Ranking minibinder variants against methylated-DNA--protein-cysteine methyltransferase

The target is methylated-DNA--protein-cysteine methyltransferase from Desulfovibrionaceae.

Target sequence: MNTDTFVTEHLCAGRLRLTLNWANGQLAETGIAWADDNAPPPSASEKTGPRTSHGHAVQDALRQYAAGRHADWPDLPLALEDCTPFTRRVLELLRTVPAGSTVTYGQLAAMAGRPGAARGVGQIMRRNRWPLLVPCHRVVGGNGKMTGFSGTGGIPLKEYLLRLEGALPAKD

Starting binder sequence: MSKKEKKRKKVVKDMIGQIGIYDRLAKRHIKIMKELVGNPKLLKKQIRTFIRFLEREVEAIKDYLAGL

Backbone model:
């Protein structure tokens, strides 16, 4: 008999939809997308809105974030145990890169103790299970060029998040 | 200059470069904390994030030291 517990929450604020996938009390992954994305929820009967106490706190933070304000993100139990030591170090460093700043793939690799591992950092960013909460959108190419993003909105969504955070100038 | 001396000089140069990146990011942390002076709850969270940031920098510097 499987005793595992799984919960999915779909949270919306402004132009953003954030999906939280919980497994056994840990955040197994998130998904970030445009709120008006035509992709349906996994089930037609699945409701939007927070379903857990963590989900309510994230919903409140997402509203602040989507409004361009400093967000009150809760401390969430991310399922980091299966990451290699290098992957975990990269993700933990990235969690400390503040909104309004970016780093290059090479800079993050060097900060993580492996200068020259920029391509490996790129793979870690593409496989980031917690986009937005682990801010892979703050990692950019050496000339500031936008490359890769694990969210379904691709590079346009990455640019939107950076503008919202003040790391890129506003359009228009 | 010996191979060991050249290696040590490269390690020191790399470490100084990394401190520069951390310095730029630390300045952004400080700016955000200044913006949060009127919001003690968010300020406390930002300070905790800054502490984790500093711990990563110290760890990185210790790793460079071990390579000398």
């Amino acid at each position: 008999m499987n005793t595992d517990t799984f919960v999915t929450e779909h949270l919306c604020a402004g132009r953003l939809r954030l999906t939280l996938n919980w497994a056994n009390g840990q955040l197994a992954e998130t998904g970030i997308a445009w709120a008006d994305d035509n992709a349906p929820p996994p089930s037609a009967s699945e409701k939007t809105g927070p379903r857990t106490s963590h989900g309510h706190a994230v919903q409140d933070a997402l509203r602040q974030y989507a409004a361009g304000r400093h967000a009150d993100w809760p401390d969430l139990p991310l399922a980091l145990e299966d990451c290699t030591p290098f992957t975990r170090r990269v993700l933990e460093l990235l969690r400390t890169v503040p909104a309004g700043s970016t780093v290059t793939y090479g800079q993050l690799a060097a900060m993580a103790g492996r200068p020259g591992a920029a391509r490996g950092v790129g793979q870690i960013m593409r496989r980031n299970r917690w986009p937005l909460l682990v801010p892979c959108h703050r990692v950019v190419g050496g000339n500031g060029k936008m490359t890769g993003f694990s969210g379904t909105g691709g590079i346009p969504l990455k640019e939107y998040l950076l503008r919202l955070e003040g790391a890129l100038p506003a359009k228009d | 200059m010996s191979k060991k001396e050249k290696k040590r000089k490269k390690v020191v140069k790399d470490m100084i470069g990394q401190i520069g990146i951390y310095d730029r990011l630390a300045k952004r942390h400080i700016k955000i904390m200044k913006e949060l002076v009127g919001n003690p709850k968010l300020l406390k969270k930002q300070i905790r994030t800054f502490i984790r940031f500093l711990e990563r920098e110290v760890e990185a510097i210790k790793d460079y030291l071990a390579g000398l």

Every structure and binding effect described here is computed, not measured.

Mutant 1. With the starting design as the parent, binder Glu35 goes to Tyr. The glutamate sits on helix 1 and hydrogen-bonds to His70 in a target loop. Predicted affinity decreases sharply. The mutant cannot be placed on the target with confidence, so its contacts are unknown. A plausible reading is that a bulky, neutral ring cannot reproduce the carboxylate's hydrogen bond to the histidine. The parent stays.

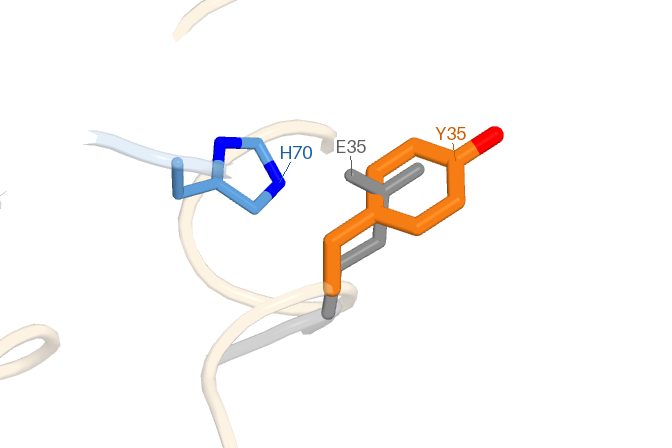
Glu35 to Tyr is laid onto the parent's pose beside target His70, with the old side chain in gray, the new one in orange and the target in blue. Throughout, dashed lines are the polar contacts of just the one model drawn; a bond that most other predictions lack is treated as absent in the text.

Mutant 2. The binder takes Leu25 to Met and Leu36 to Met on helix 1, plus Phe53 to Tyr on helix 2. Leu25 rests against target Val97, Pro98, Val103 and Met111, while Leu36 meets target His70 and Phe53 meets target Thr96. The combination is predicted to be strongly deleterious and is dropped. No reliable complex emerges, conservative as the mutations look. Methionine is more flexible than leucine, and tyrosine adds a hydroxyl that is costly to bury without a partner, but the blame cannot be divided among them.

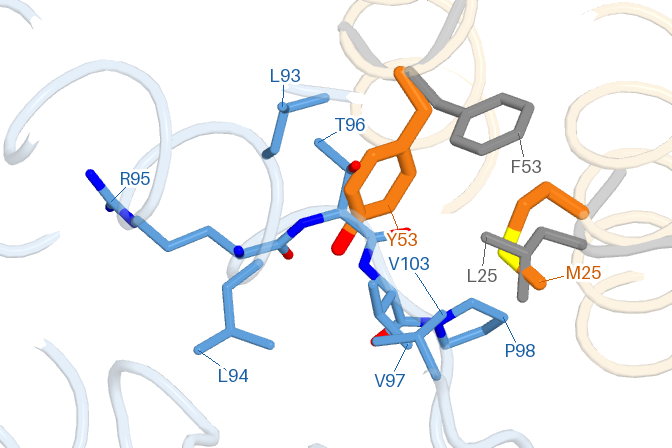
Leu25 to Met and Phe53 to Tyr are overlaid on the parent's pose near target Thr96, Val97, Pro98 and Val103.

Mutant 3. The only mutation is Ile32 to Glu, on binder helix 1, where the isoleucine leans on target His70. The result is a large decrease in predicted affinity, so Ile32 is kept. With no trustworthy pose, the reason is an inference: this position probably offers the histidine ring a nonpolar surface, and a carboxylate would have to shed water to sit there.

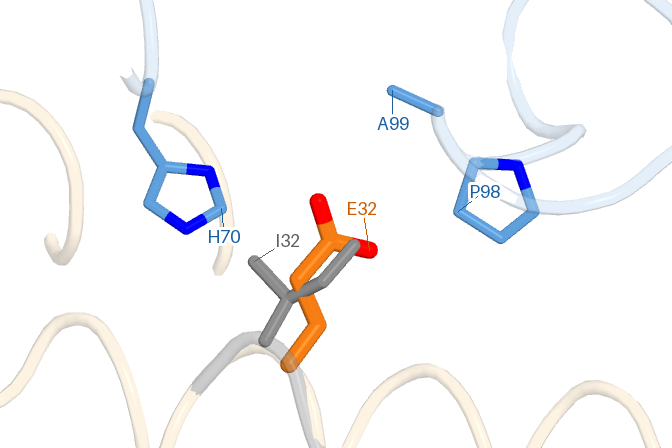
Ile32 to Glu is superimposed on the parent's pose with target His70, Pro98 and Ala99.

Mutant 4. This one combines Arg28 to Val, Leu42 to Ser and Phe53 to Gln. Binder Arg28, on helix 1, lies along target Pro98 and Gly100 and hydrogen-bonds to the backbone of Ala99. On helix 2, Leu42 contacts target His70 and Asp72, and Phe53 contacts target Thr96. Predicted affinity falls steeply, and none of the mutations is retained. The binding mode is left uncertain. Each replacement is smaller than the original and valine has no side-chain hydrogen-bond donor, so several parts of the interface may be weakened at once.

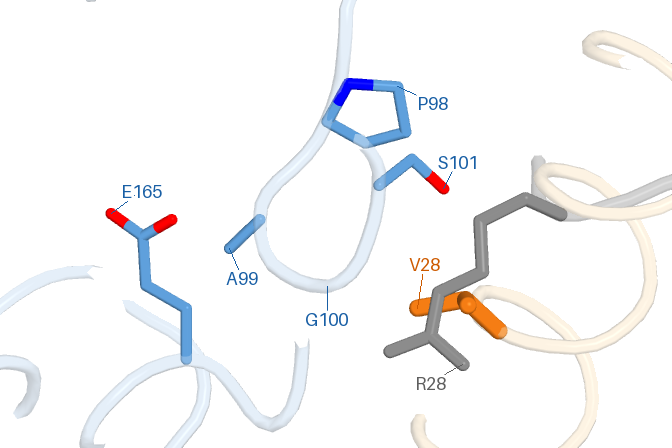
Arg28 to Val is shown with target Pro98, Ala99, Gly100, Ser101 and Glu165.

Mutant 5. Here the binder carries Leu25 to Phe, Arg28 to His and Leu42 to Phe. In the parent, Leu25 occupies the nonpolar patch around target Val103, Arg28 follows the target loop from Pro98 to Gly100, and Leu42 touches target His70 and Asp72. This set is predicted to be highly deleterious, leaving the parent unchanged. There is no dependable structure to inspect. The rings may crowd sites that suit leucine, or histidine may be too short to reach the backbone of target Ala99.

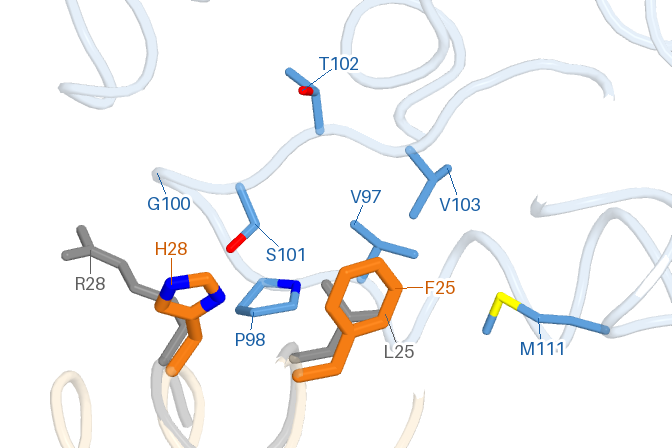
Leu25 to Phe and Arg28 to His are placed on the parent's pose among target Val97, Pro98, Gly100, Val103 and Met111.

Mutant 6. Binder Arg24 goes to Leu on helix 1. The arginine hydrogen-bonds to target Gln107 and to the backbone of target Thr102. Predicted affinity decreases greatly, and the mutation is discarded. No convincing bound arrangement is found. Leucine cannot make either hydrogen bond, but this mutant alone does not tell us whether the trouble is losing arginine or putting a greasy side chain beside polar groups.

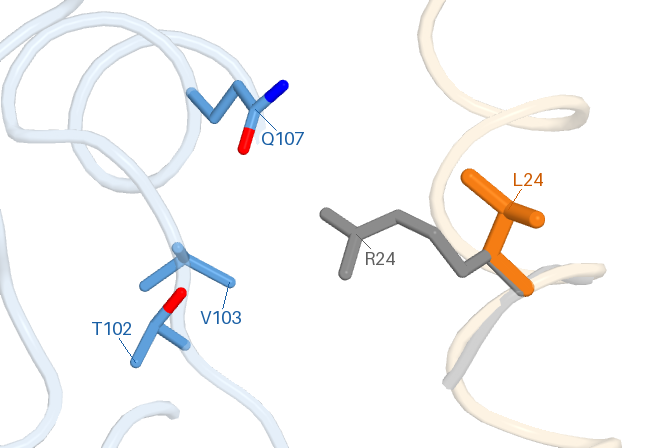
Arg24 to Leu is laid over the parent's pose next to target Thr102, Val103 and Gln107.

Mutant 7. Phe53 to Gln is now tested alone, replacing the helix 2 ring that sits against target Thr96. It is predicted to be severely deleterious, so Phe53 stays. The complex is too uncertain to give new contacts. Most likely a polar amide cannot replace the ring's nonpolar packing, either on the target or between the binder's helices. This mutation could account for mutant 4 by itself, which leaves the other two mutations there unjudged.

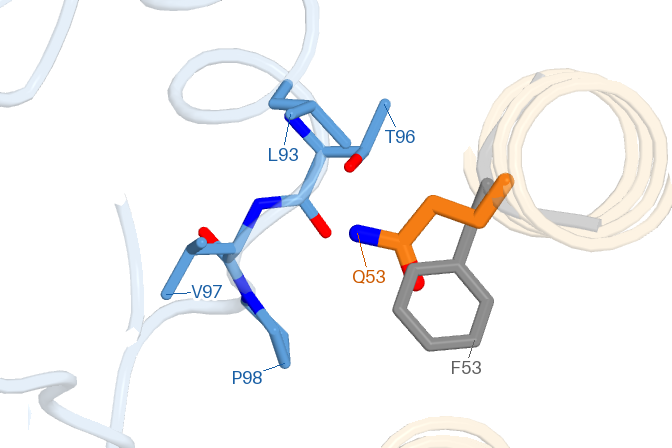
Phe53 to Gln is overlaid on the parent's pose with target Leu93, Thr96, Val97 and Pro98.

Mutant 8. Binder helix 1 receives Arg28 to Gln, Glu35 to Val and Leu36 to Phe. Arg28 bonds to the backbone of target Ala99, while Glu35 and Leu36 both engage target His70. A large loss of predicted affinity follows, and the parent stands. The mutant has no well-defined placement. Valine cannot hydrogen-bond to the histidine, which would fit mutant 1, although the shorter reach at position 28 or the added bulk at 36 may matter as much.

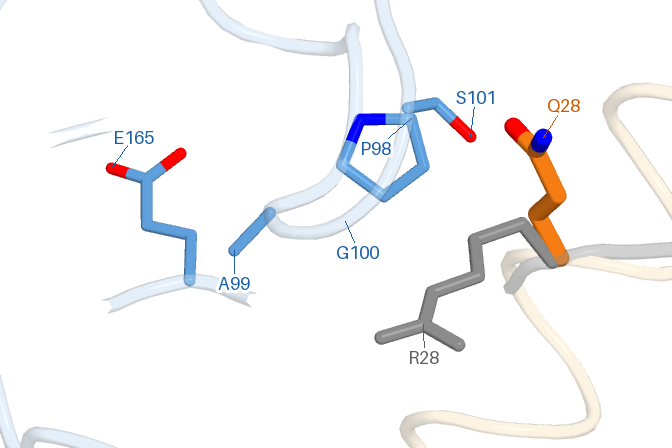
Arg28 to Gln is superimposed on the parent's pose near target Pro98, Ala99 and Gly100.

Mutant 9. The mutations are His29 to Tyr, Ile32 to Thr and Phe53 to Trp. Binder His29, on helix 1, hydrogen-bonds to the backbone of target Thr96 and rests on Pro98. Ile32 and Phe53 contact target His70 and Thr96, respectively. Together they are predicted to be very deleterious and are not carried forward. No credible pose results. The larger rings might compete for room around target Thr96, while threonine offers target His70 less nonpolar surface.

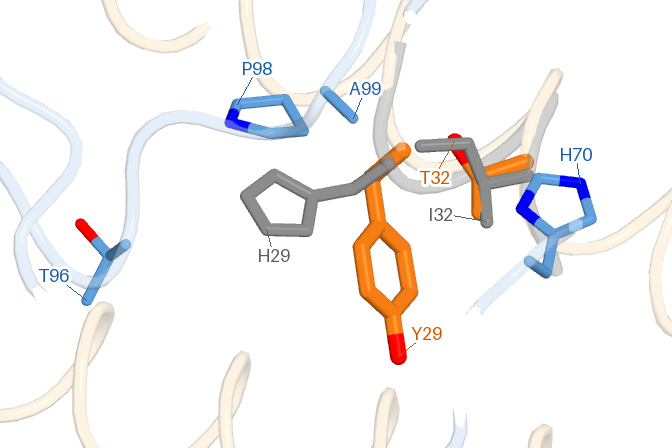
Ile32 to Thr and His29 to Tyr are placed on the parent's pose with target His70, Thr96, Pro98 and Ala99.

Mutant 10. Binder helix 2 takes Lys41 to Tyr, Thr49 to Ser and Phe53 to Gln. Lys41 lies against target Asp72 and forms a salt bridge with it, Thr49 grazes target Arg95 and Thr96, and Phe53 covers Thr96. Predicted affinity decreases by a wide margin, and the parent is retained. Tyr41 still touches Asp72 but has no charge to pair with it, Ser49 makes no lasting contact, and Gln53 only brushes Thr96. Helix 1 also loosens, with Gln18, Ile21 and Tyr22 losing target Ala110, Met111 and Leu93, respectively. Given mutant 7, Gln53 may be explanation enough, so the value of the salt bridge remains open.

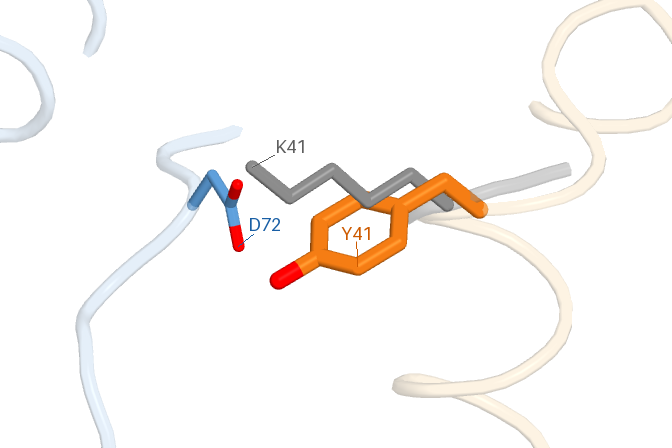
Lys41 to Tyr is shown beside target Asp72.

Mutant 11. This mutant has Arg24 to Glu on helix 1, with Arg52 to Met and Asp63 to Gly on helix 2. Binder Arg24 hydrogen-bonds to target Gln107 and the Thr102 backbone, Arg52 just reaches target Thr96, and Asp63 forms a salt bridge with target Arg89. The set is predicted to be beneficial and becomes the new parent. Neither Glu24 nor Gly63 holds a steady target contact, Met52 only skims Thr96, and binder Tyr22 loses target Leu93, so the contacts do not explain the gain. Lowering the binder's considerable positive charge might help, but no single mutation can be credited. The Arg24 hydrogen bonds are evidently dispensable in this combination, despite mutant 6.

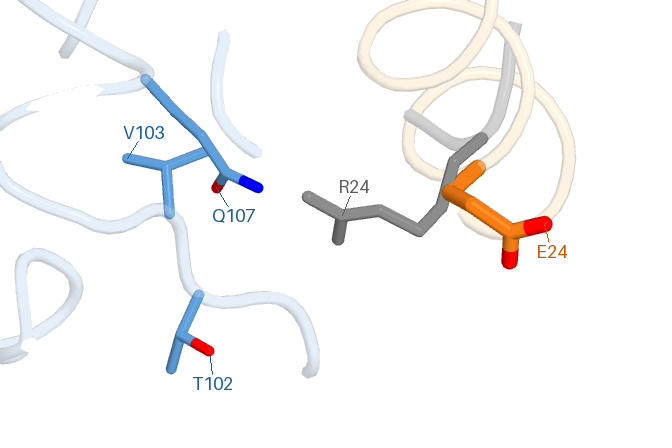
Arg24 to Glu is shown with target Thr102, Val103 and Gln107.

Mutant 12. The new parent receives Tyr22 to Phe and Leu25 to Arg on helix 1, and Arg56 to Val on helix 2. Tyr22 touches target Met111, and Leu25 touches target Val97 and Val103. Arg56 pairs with target Glu92 and rests on Leu93, but it also lies near the like charge of target Arg89. Predicted affinity drops heavily, and the set is rejected. The new side chains cannot be located reliably. A charge forced into the nonpolar site at position 25 is a reasonable suspect, though it is not tested alone.

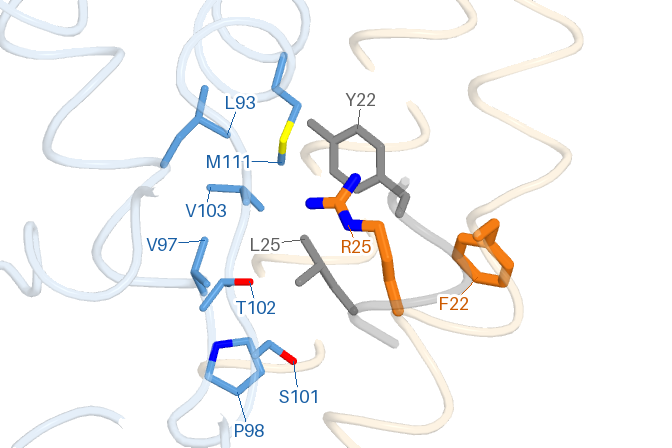
Leu25 to Arg and Tyr22 to Phe are laid onto the parent's pose near target Leu93, Val97, Val103 and Met111.

Mutant 13. The binder changes are His29 to Asn, Leu42 to Tyr and Arg56 to Glu. His29 engages target Pro98 and the Thr96 backbone, Leu42 sits on target His70 and Asp72, and Arg56 lies among target Arg89, Glu92 and Leu93. The prediction is strongly deleterious, so the parent remains. Without a confident complex, several explanations stay possible. Asparagine may miss the backbone hydrogen bond, tyrosine may be too large, and Glu56 could trade repulsion from target Arg89 for repulsion from Glu92.

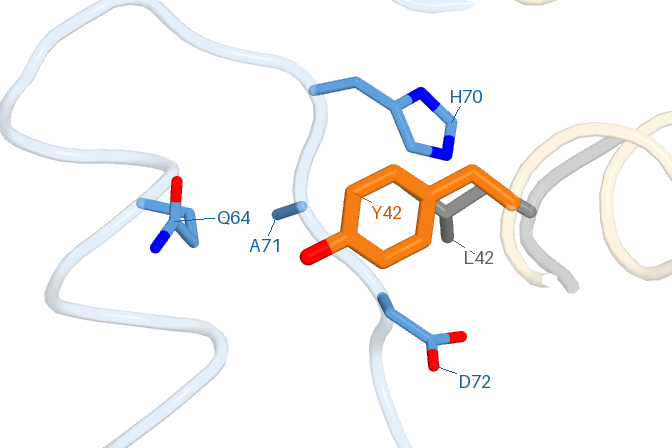
Leu42 to Tyr is shown with target Gln64, His70, Ala71 and Asp72.

Mutant 14. Binder Arg56 goes to Phe alone, replacing a residue that forms a salt bridge with target Glu92, touches Leu93 and sits close to Arg89. Predicted affinity increases, and this mutant becomes the parent. Phe56 lies across the target helix, contacting Arg89, Glu92, Leu93 and Thr96. Broader packing and relief of charge repulsion probably outweigh the lost salt bridge. Charged side chains have nonpolar stems, so a surface that looks polar in sequence can still seat an aromatic ring.

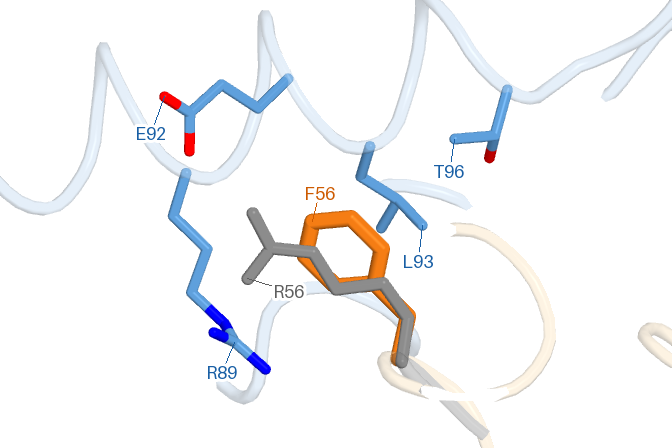
Arg56 to Phe is shown against target Arg89, Glu92, Leu93 and Thr96.

Mutant 15. This one brings together Ile21 to Val, Glu35 to Gln and Phe56 to Leu. Binder Ile21, on helix 1, contacts target Gln107 and Met111, Glu35 hydrogen-bonds to target His70, and Phe56 spans target Arg89, Glu92, Leu93 and Thr96. The mutant is predicted to be deleterious and is set aside. Val21 keeps only Gln107, Gln35 has no stable partner, and Leu56 reaches only Leu93. Binder Leu25 gains target Val97, but Ile32, Lys41 and Thr49 lose their packing against target His70, Asp72 and Thr96, respectively. Smaller side chains and the missing hydrogen bond plausibly loosen the fit, though their shares cannot be separated.

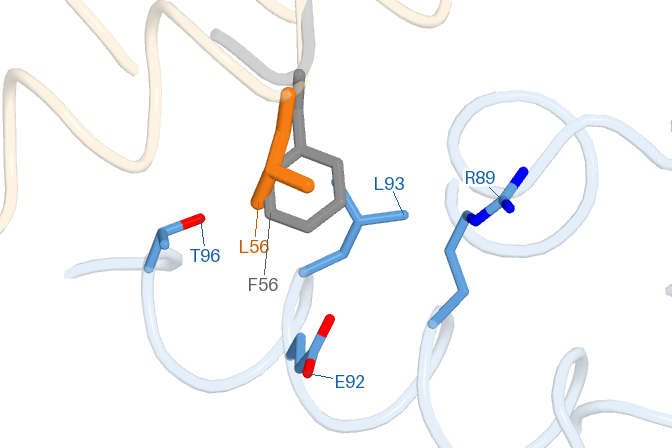
Phe56 to Leu is shown against target Arg89, Glu92, Leu93 and Thr96.

Mutant 16. The binder takes Tyr22 to Met, His29 to Gln and Phe53 to Arg. Tyr22 rests on target Met111, His29 engages target Pro98 and the Thr96 backbone, and Phe53 also contacts Thr96. There is a major decrease in predicted affinity, and the parent is kept. No bound pose can be trusted. A charged residue at position 53 would plausibly hurt as glutamine does, but the other mutations may contribute.

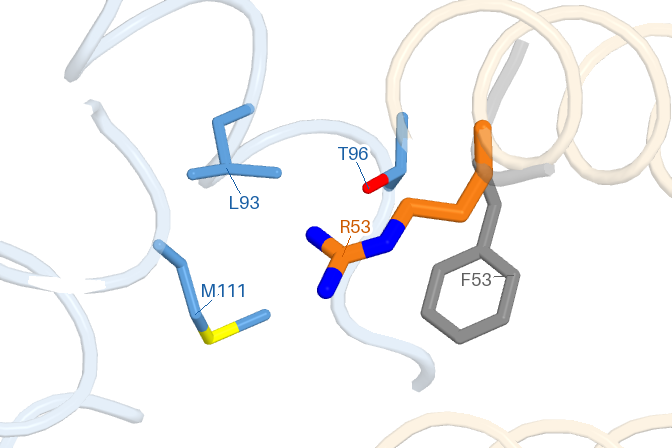
Phe53 to Arg is overlaid on the parent's pose with target Leu93, Thr96 and Met111.

The best design overall is mutant 14, which carries Arg24 to Glu, Arg52 to Met, Arg56 to Phe and Asp63 to Gly. Its modelled interface is confident, and its predicted binding is far better than that of the start.

Final binder sequence: MSKKEKKRKKVVKDMIGQIGIYDELAKRHIKIMKELVGNPKLLKKQIRTFIMFLEFEVEAIKGYLAGL

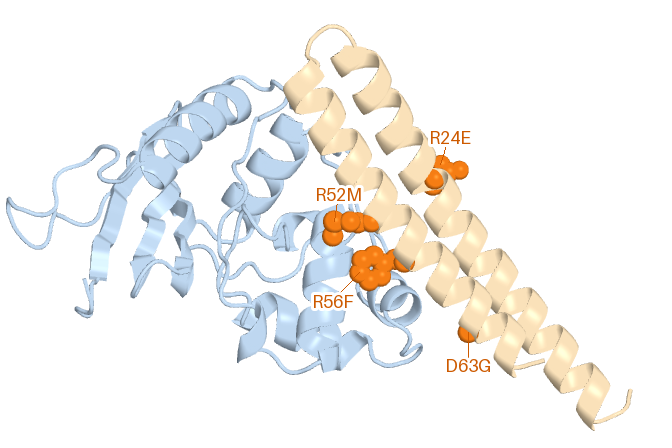
The whole final complex is shown with the target in pale blue, the binder in pale orange and the side chains that differ from the start as orange spheres.

For this target, the predictions favor phenylalanine at binder positions 53 and 56, covering the target helix from Arg89 to Thr96. Around target His70 they favor a nonpolar Ile32 and a hydrogen-bonding Glu35. Single mutations support each of these choices. Evidence for the rest comes from combined mutations or modelled contacts. Binder Gln18, Ile21, Tyr22 and Leu25 cover the patch around target Val103 and Met111, while Arg28 and His29 hydrogen-bond to the target backbone on either side of Pro98. Binder Leu36 and Leu42 flank target His70, and Lys41 and Lys45 pair with target Asp72.

The predictions disfavor glutamine at binder position 53, glutamate at 32, tyrosine at 35 and leucine at 24. Less directly, they argue against charge or extra bulk at 25, larger rings at 29, aromatics at 42 and smaller side chains at 21 and 56. Glu24, Met52 and Gly63 are supported only as a set. A salt bridge is not always worth preserving, since the best-ranked design does without those to target Arg89 and Glu92 and packs a ring against both residues.